# An antibody meets the helical face of an XRE regulator

The surface this antibody covers is mostly helix, with arginines and acidic side chains surrounding an exposed methionine and tryptophan. It belongs to an XRE family transcriptional regulator from Streptomyces.

Target sequence: MPPQDHPAWLRAERRALGDRIRERRMWRDLTQEKLAERAGVSRDTVQRIERGTNDPRYSDLARIARALDTPLAQLVG

Starting antibody variable domains: VH: QVQLVQSGAEVKKPGASVKVSCKASGYTFTFHLIHWVRQAPGQGLEWMGRIDPGDGWAKYAPRLQDRVTMTRDTSTSTVYMELSSLRSEDTAVYYCARVVYYDGILILVWGQGTTVTVSS VL: DVVMTQSPLSLPVTLGQPASISCKSSQSLVDDDGDTALNWFQQRPGQSPRRLIYKLSNRDSGVPDRFSGSGSGTDFTLKISRVEAEDVGVYYCMQELQGKFTFGQGTRLEIK

This is the structural model for those sequences.
């Protein structure tokens, strides 16, 4: 199922996750490109996760959390 | 519902310090930044800085960074702004604000404001 | 540090006439998503600021369509097509790039 076809509650969860990641990235004064470089993911992956248009893999979230020096629980919670 | 409730008005002398509290409720305290903004009488809004309640780290406006300290207490869901070496120019209403991005759009919830008066 | 410069600082306007407020930033406000991180606020005496425009040109909910925002990455304009008595107040541009806020000095709009 493409992420755009998910139930409304799941789309809302992805949006909230994306907003939290964006807020932490901006806190660290990182661009999407710099966060992606630091996390070992593509810049497009970061952008899609922040926009809530991607159903992210756990490994992507773990890499992003480490790159942001933020506990994963604080991002997903 | 989201609420930010600030401490009461303060009157201080030049050279003193003031510590304003901002108690948050209605959301997960550690998830969103708290900003501080002040407004001197008859003047514009001045951003003072922001704090991440999750780890307690703060970033300050360069003009104020030598005199301002922001802290938080997660057990009481409260942030604090302390401004030292007060001058008459620091007379202002001080606001805390919770900053949330919803679908990439900025949403602000303001505290009620705290009047700080600095006079000899 | 992003510096926001507004002009004019005082704007007397005849009722029913257009008004225009300029705001300039010291650097581009285009963010990583290609949006322009520029807001306009209205503050009436004794009230908290009310957002009028977000992301350069989007009117906030309940804002009359006589308000419009436009501009480029560093030069921005708030226009009121026909000033009404209720529009009296101070208008601020605010940048939010990287979650750091900077306000312009404010423009006091008055009916002459």
């Amino acid at each position: 199922m493409p992420p755009q076809d998910h139930p409304a509650w799941l789309r809302a969860e992805r949006r909230a996750l994306g907003d939290r990641i964006r807020e932490r990235r901006m806190w660290r004064d990182l661009t999407q490109e710099k966060l992606a470089e630091r996390a070992g993911v593509s810049r497009d992956t970061v952008q899609r996760i922040e926009r809530g248009t991607n159903d992210p893999r756990y490994s992507d979230l773990a890499r992003i959390a480490r790159a942001l020096d933020t506990p994963l629980a604080q991002l997903v919670g | 519902q989201v609420q930010l409730v600030q401490s009461g008005a303060e009157v201080k002398k030049p050279g003193a310090s003031v510590k304003v509290s901002c108690k948050a409720s209605g959301y997960t305290f550690t998830f969103h930044l708290i900003h501080w903004v002040r407004q001197a009488p008859g003047q514009g809004l001045e951003w003072m800085g922001r704090i991440d309640p999750g780890d307690g780290w703060a970033k300050y406006a360069p003009r104020l960074q030598d005199r301002v300290t922001m802290t938080r207490d997660t057990s009481t869901s409260t942030v604090y702004m302390e401004l030292s070496s007060l001058r008459s120019e620091d007379t202002a209403v001080y606001y805390c604000a919770r900053v949330v991005y919803y679908d990439g759009i900025l949403i602000l919830v303001w505290g009620q404001g705290t009047t700080v008066t600095v006079s000899s | 540090d992003v510096v926001m410069t507004q002009s004019p600082l005082s704007l007397p306007v005849t009722l029913g006439q257009p008004a225009s407020i300029s705001c300039k930033s010291s650097q581009s406000l285009v963010d990583d998503d290609g949006d322009t991180a520029l807001n306009w606020f209205q503050q009436r005496p004794g009230q908290s600021p009310r957002r009028l425009i977000y992301k350069l040109s989007n009117r906030d909910s309940g804002v009359p369509d006589r308000f419009s925002g436009s501009g480029s990455g560093t030069d921005f304009t708030l226009k009121i097509s026909r000033v009404e008595a209720e529009d009296v107040g101070v208008y601020y541009c605010m940048q939010e790039l990287q979650g750091k806020f900077t306000f312009g000095q404010g423009t006091r709009l008055e009916i002459k």

Numbering runs sequentially along each chain. Antibody residues are always marked heavy or light, and all others are the target's. Initially, the heavy chain lies along the helix from R15 to W27, while light-chain aspartates pair with R22, R25 and R51.

Each round compares a variant with the incumbent, the best design so far. All structures and effects on binding are computed estimates, with no experimental test behind them.

## The D29 loop and the helix before it

What happens with K to F at heavy position 59 and Q to V at light position 98? The pair is predicted to impair binding severely. Heavy K59 forms a salt bridge with D29 and contacts W27, while light Q98 hydrogen-bonds to the L30 backbone. Hydrophobic replacements cannot supply those polar interactions, though the variant's model is too uncertain to establish a cause.

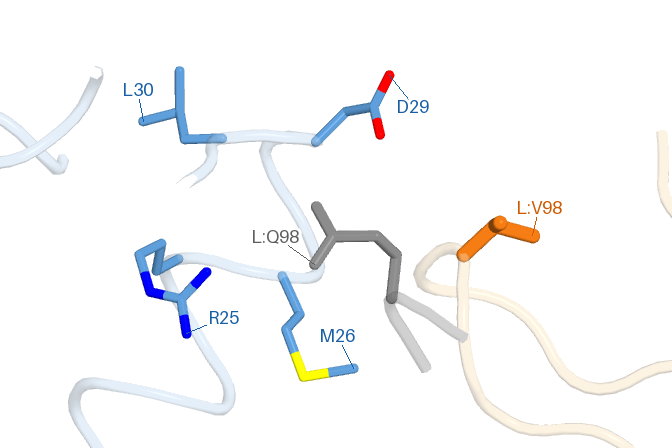
Q to V at light position 98 beside target D29 and L30, with the old side chain gray, the new one orange and target residues blue. Throughout, dashed lines are the polar contacts of just the one model drawn; a bond that most other predictions lack is treated as absent in the text.

How about D to L at heavy position 103 with K to R at light position 100? This variant comes out behind in the prediction. The original residues lie against R15 and pair with D29, respectively. Removing an acid near an arginine may hurt, but the new side chains cannot be placed reliably.

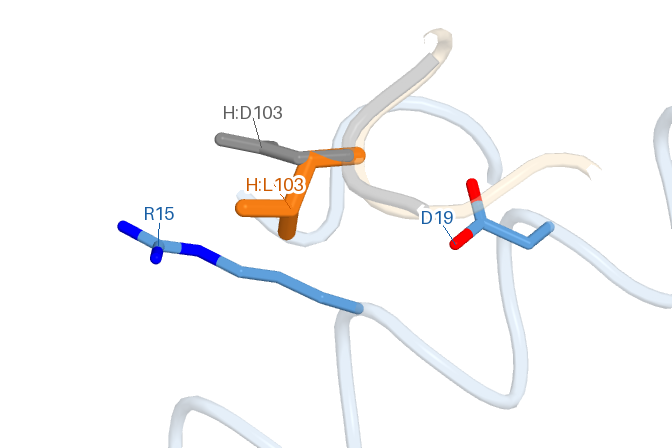
D to L at heavy position 103, near target R15 and D19.

Does G to F at light position 99 make a difference? Predicted binding is essentially unchanged, so the starting design stays. The ring rests on M26, which glycine only grazes. Losses elsewhere, including the salt bridge from light K100 to D29, may offset that packing.

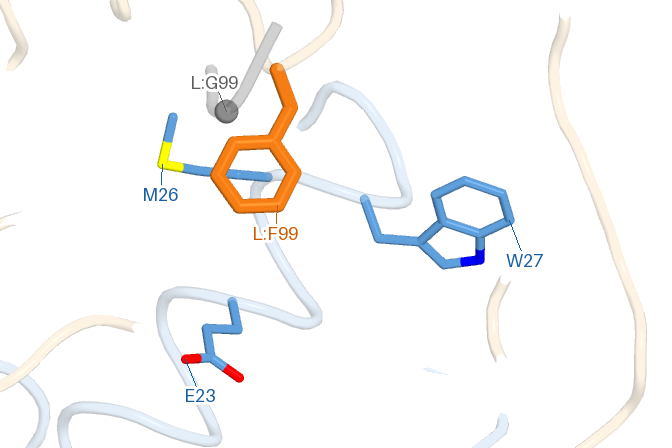
G to F at light position 99, beside target M26 and W27.

## Around E23, R24 and R25

What follows from three heavy-chain changes, L to T at position 33, D to Y at position 52 and G to A at position 104? Together they are predicted to improve binding, and the variant becomes the incumbent. Heavy Y52 lies against R24 in place of a salt bridge, heavy T33 gives up leucine's packing on W27, and heavy A104 keeps the backbone hydrogen bond to D19. These contacts do not readily explain the gain.

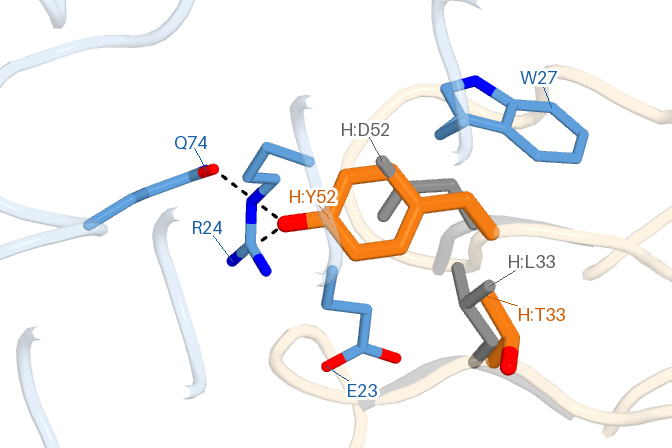
D to Y at heavy position 52 and L to T at heavy position 33, near target E23, R24 and W27.

And H to N at heavy position 32 with Q to D at light position 98? The prediction puts this pair far behind. Heavy H32 only brushes E23, whereas light Q98 contacts M26 and the L30 backbone. No dependable arrangement emerges, but the new aspartate might be repelled by nearby D29.

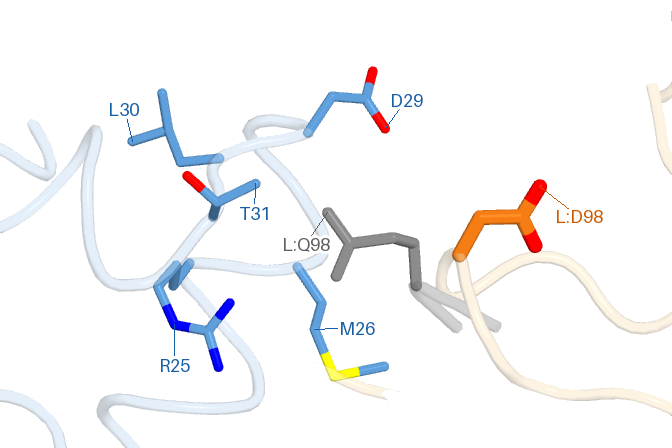
Q to D at light position 98, among target M26, D29 and L30.

Where do Y to F at heavy position 101 and D to L at light position 32 lead? They are predicted to diminish binding. Heavy Y101 sits on M26, which phenylalanine could plausibly do too. Leucine, however, cannot reproduce the salt bridge from light D32 to R25, making it the likelier cause, although the variant's placement is uncertain.

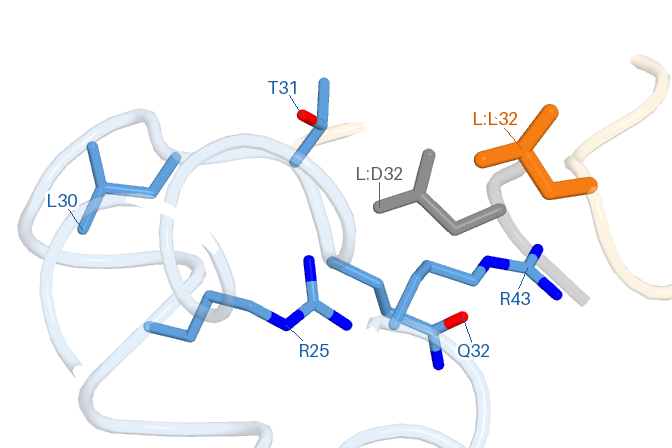
D to L at light position 32, overlaid on the earlier pose near target R25 and Q32.

What does F to S at heavy position 31 do? The prediction is level, and the incumbent stands. Phenylalanine only skims E23 and G77 here, and serine still skims E23, so there seems little to lose.

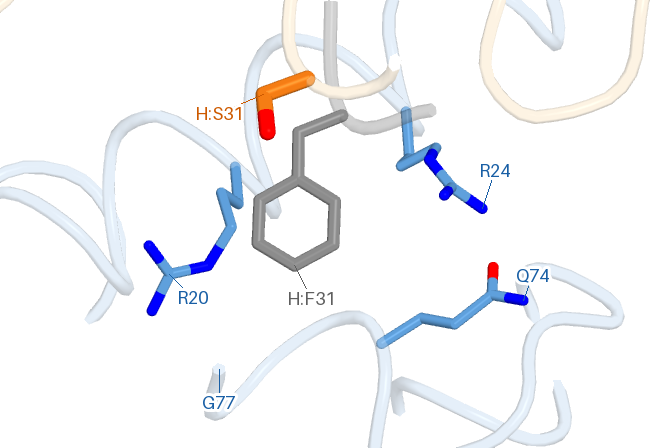
F to S at heavy position 31, with target R24, Q74 and G77.

## The helix face from D19 to M26

What if E to S at light position 96 accompanies G to F at light position 99? The combination is predicted to boost binding greatly, and both changes carry forward. Light F99 now covers M26 and W27, a good hydrophobic match for its ring. Light S96 grazes M26, where glutamate has no steady contact. Since the phenylalanine alone is neutral in the starting design, the gain may depend on the serine or the intervening heavy-chain changes.

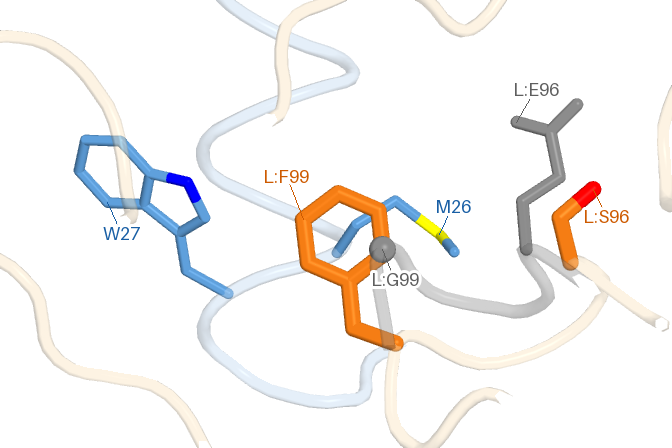
G to F at light position 99 and E to S at light position 96, by target M26 and W27.

How does the complex take Y to D at heavy position 101, A to N at heavy position 104 and D to T at light position 32? These are predicted to destabilize it sharply, leaving no trustworthy pose. Heavy Y101 spans D19, R22, E23 and M26, heavy A104 bonds to D19 through its backbone, and light D32 pairs with R25. Losing both the ring and the salt bridge probably contributes.

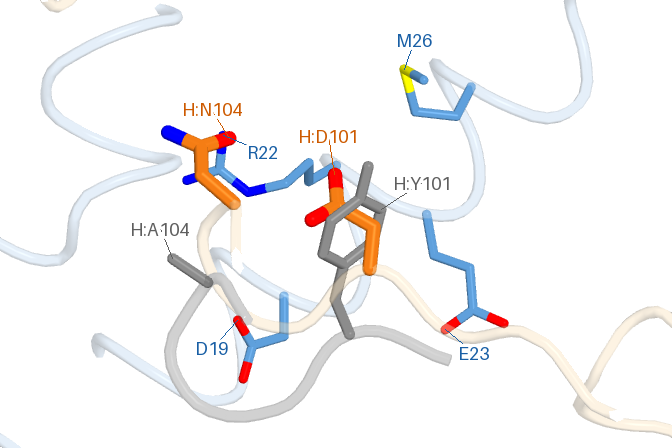
Y to D at heavy position 101 and A to N at heavy position 104, overlaid on the earlier pose by target D19, R22 and M26.

What comes of H to N at heavy position 32 with A to D at heavy position 104? The variant lands far behind in the prediction. Heavy N32 keeps histidine's hydrogen bond to E23 but loses its packing. Heavy D104 retains the backbone bond to D19 and even adds a salt bridge to R22. The lost packing, or an acid so close to D19, may outweigh that addition.

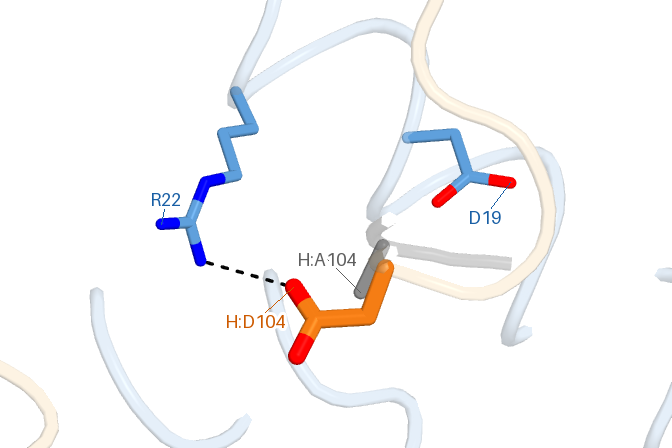
A to D at heavy position 104, near target D19 and R22.

Suppose H to N at heavy position 32 comes with F to R at light position 99 instead? This is predicted to impair binding greatly. The rings that meet E23, M26 and W27 are gone, and a charged arginine probably suits the hydrophobic patch poorly. The new contacts are unresolved, and neither change can be blamed alone.

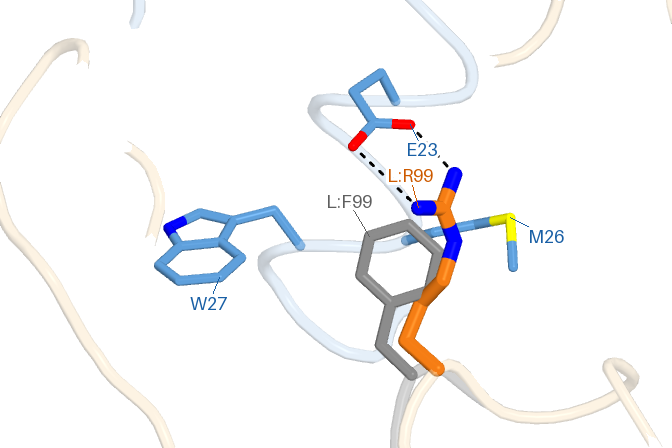
F to R at light position 99, beside target M26 and W27.

## The surroundings of W27

How do the heavy-chain changes F to E at position 31, T to N at position 33 and Y to R at position 52 fare? They are predicted to destabilize the complex substantially. Heavy F31 makes only glancing contacts, but heavy T33 and heavy Y52 both press against W27. Lost packing and repulsion between the new arginine and R24 are plausible, though no reliable pose confirms either.

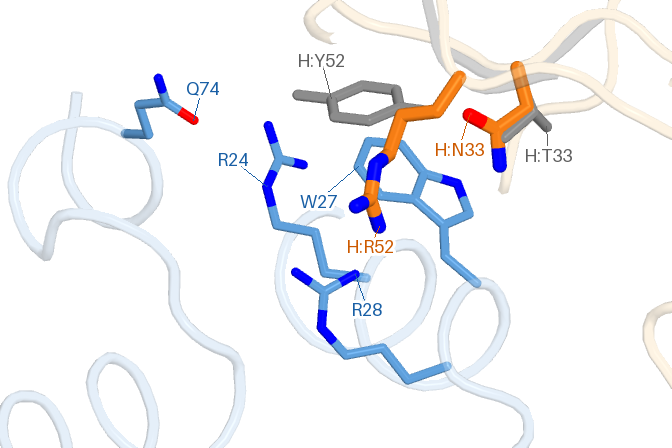
Y to R at heavy position 52 and T to N at heavy position 33, overlaid on the earlier pose near target R24 and W27.

What about T to W at heavy position 33 alone? It is predicted to diminish binding drastically. Threonine already fits against W27, and the variant has no convincing placement. A large indole probably exceeds the available room.

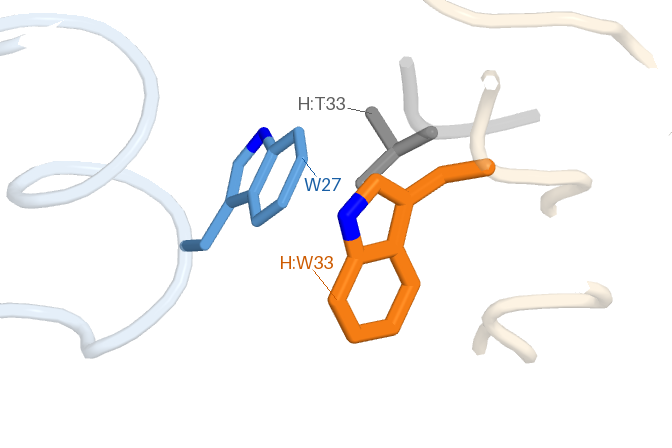
T to W at heavy position 33, next to target W27.

Does R to Q at heavy position 50 shift the balance? The round is a predicted tie, so arginine stays. Glutamine leans on W27, replacing a hydrogen bond to its backbone and a salt bridge to D29. The antibody also gains contacts at Q74 and G77 while losing bonds to D19, which may roughly cancel.

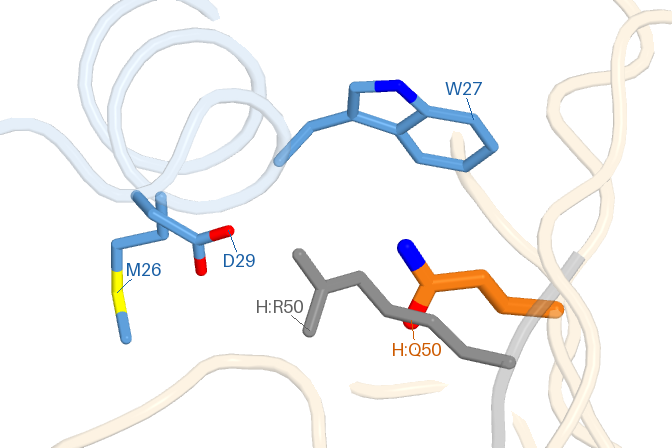
R to Q at heavy position 50, near target W27 and D29.

What is the effect of W to G at heavy position 57? It is predicted to stabilize the complex greatly, giving a new incumbent. Both residues merely graze W27. Elsewhere, heavy T30 gains a backbone hydrogen bond to Q74, heavy F31 settles on G77 and heavy T33 bonds to E23. Removing bulk may let the neighboring loop seat more closely.

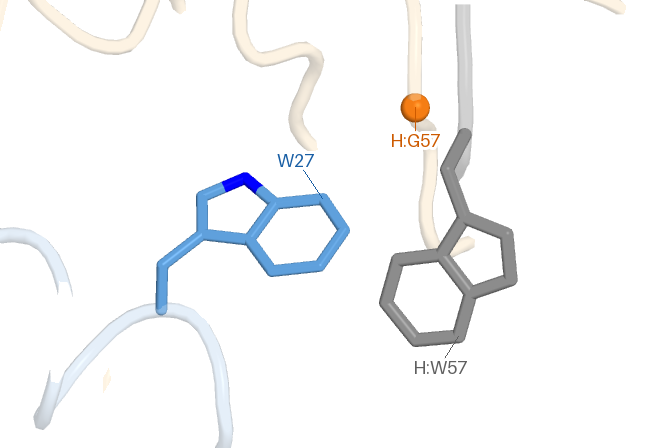
W to G at heavy position 57, beside target W27.

How about R to L at position 50, Y to I at position 52 and V to N at position 100, all in the heavy chain? The trio comes out behind in the prediction. Heavy L50 loses arginine's hold on W27 and D29, and heavy I52 keeps W27 but drops R24 and Q74. Heavy N100, like valine, hardly meets E23. With glutamine tolerated at heavy position 50, tyrosine's lost reach is a reasonable suspect.

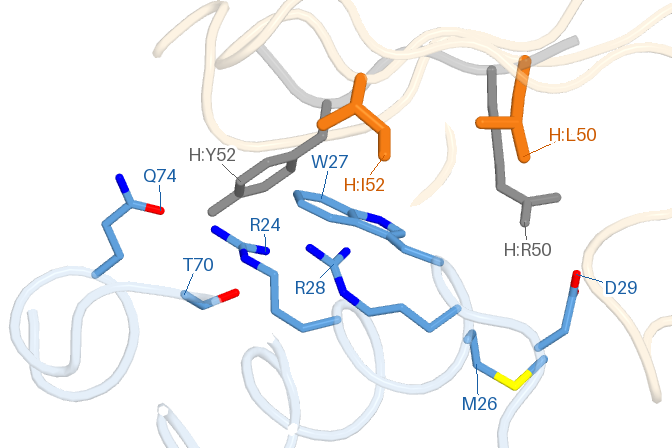
Y to I at heavy position 52 and R to L at heavy position 50, among target R24, W27, D29 and Q74.

What does G to D at heavy position 57 bring? Predicted binding holds steady, and glycine remains. Aspartate packs against W27, while heavy D103 loses its packing on R15. This suggests that avoiding tryptophan's bulk matters more here than having glycine's flexibility.

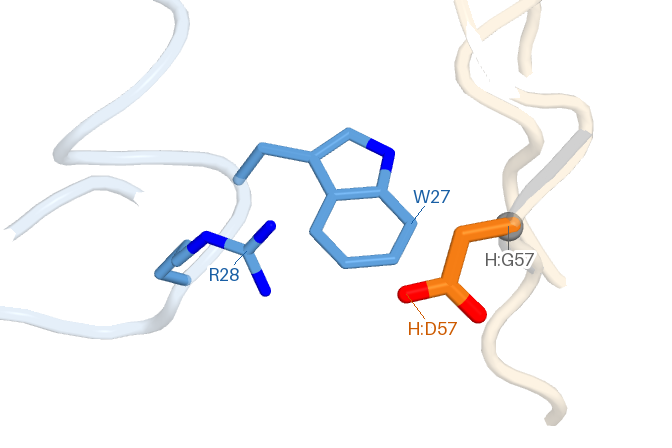
G to D at heavy position 57, near target W27 and R28.

## The whole interface

The best design overall comes out far ahead of the start in the prediction, with a confidently modeled interface. It carries heavy T33, heavy Y52, heavy G57, heavy A104, light S96 and light F99.

Its sequence: VH: QVQLVQSGAEVKKPGASVKVSCKASGYTFTFHTIHWVRQAPGQGLEWMGRIYPGDGGAKYAPRLQDRVTMTRDTSTSTVYMELSSLRSEDTAVYYCARVVYYDAILILVWGQGTTVTVSS VL: DVVMTQSPLSLPVTLGQPASISCKSSQSLVDDDGDTALNWFQQRPGQSPRRLIYKLSNRDSGVPDRFSGSGSGTDFTLKISRVEAEDVGVYYCMQSLQFKFTFGQGTRLEIK

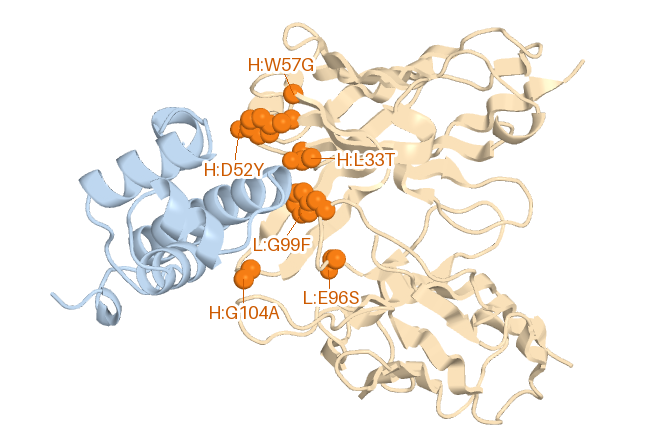
The final complex, with the target pale blue, the antibody pale orange and side chains that differ from the start as orange spheres.

The predictions favor aromatic rings along the target's central helix: heavy Y101 across D19 to M26, light F99 over M26 and W27, and heavy Y52 against R24, W27 and Q74. Heavy H32 and a compact heavy T33 hydrogen-bond to E23, while the backbone of a small heavy A104 meets D19.

Around that core, they favor complementary charges. Light D32 pairs with R25, light D33 with R22 and R51, heavy D55 with R24, heavy D103 with R15, and heavy K59 with D29. There is some latitude at heavy positions 31, 50 and 57, where serine, glutamine and aspartate, respectively, are neutral in the designs that carry them.

The clearest thing to avoid is tryptophan at heavy position 33 or 57. Less certainly, because those changes come in groups, the predictions also disfavor charged replacements for the central rings, removing the acid at light position 32, and adding acids beside target D19 or D29.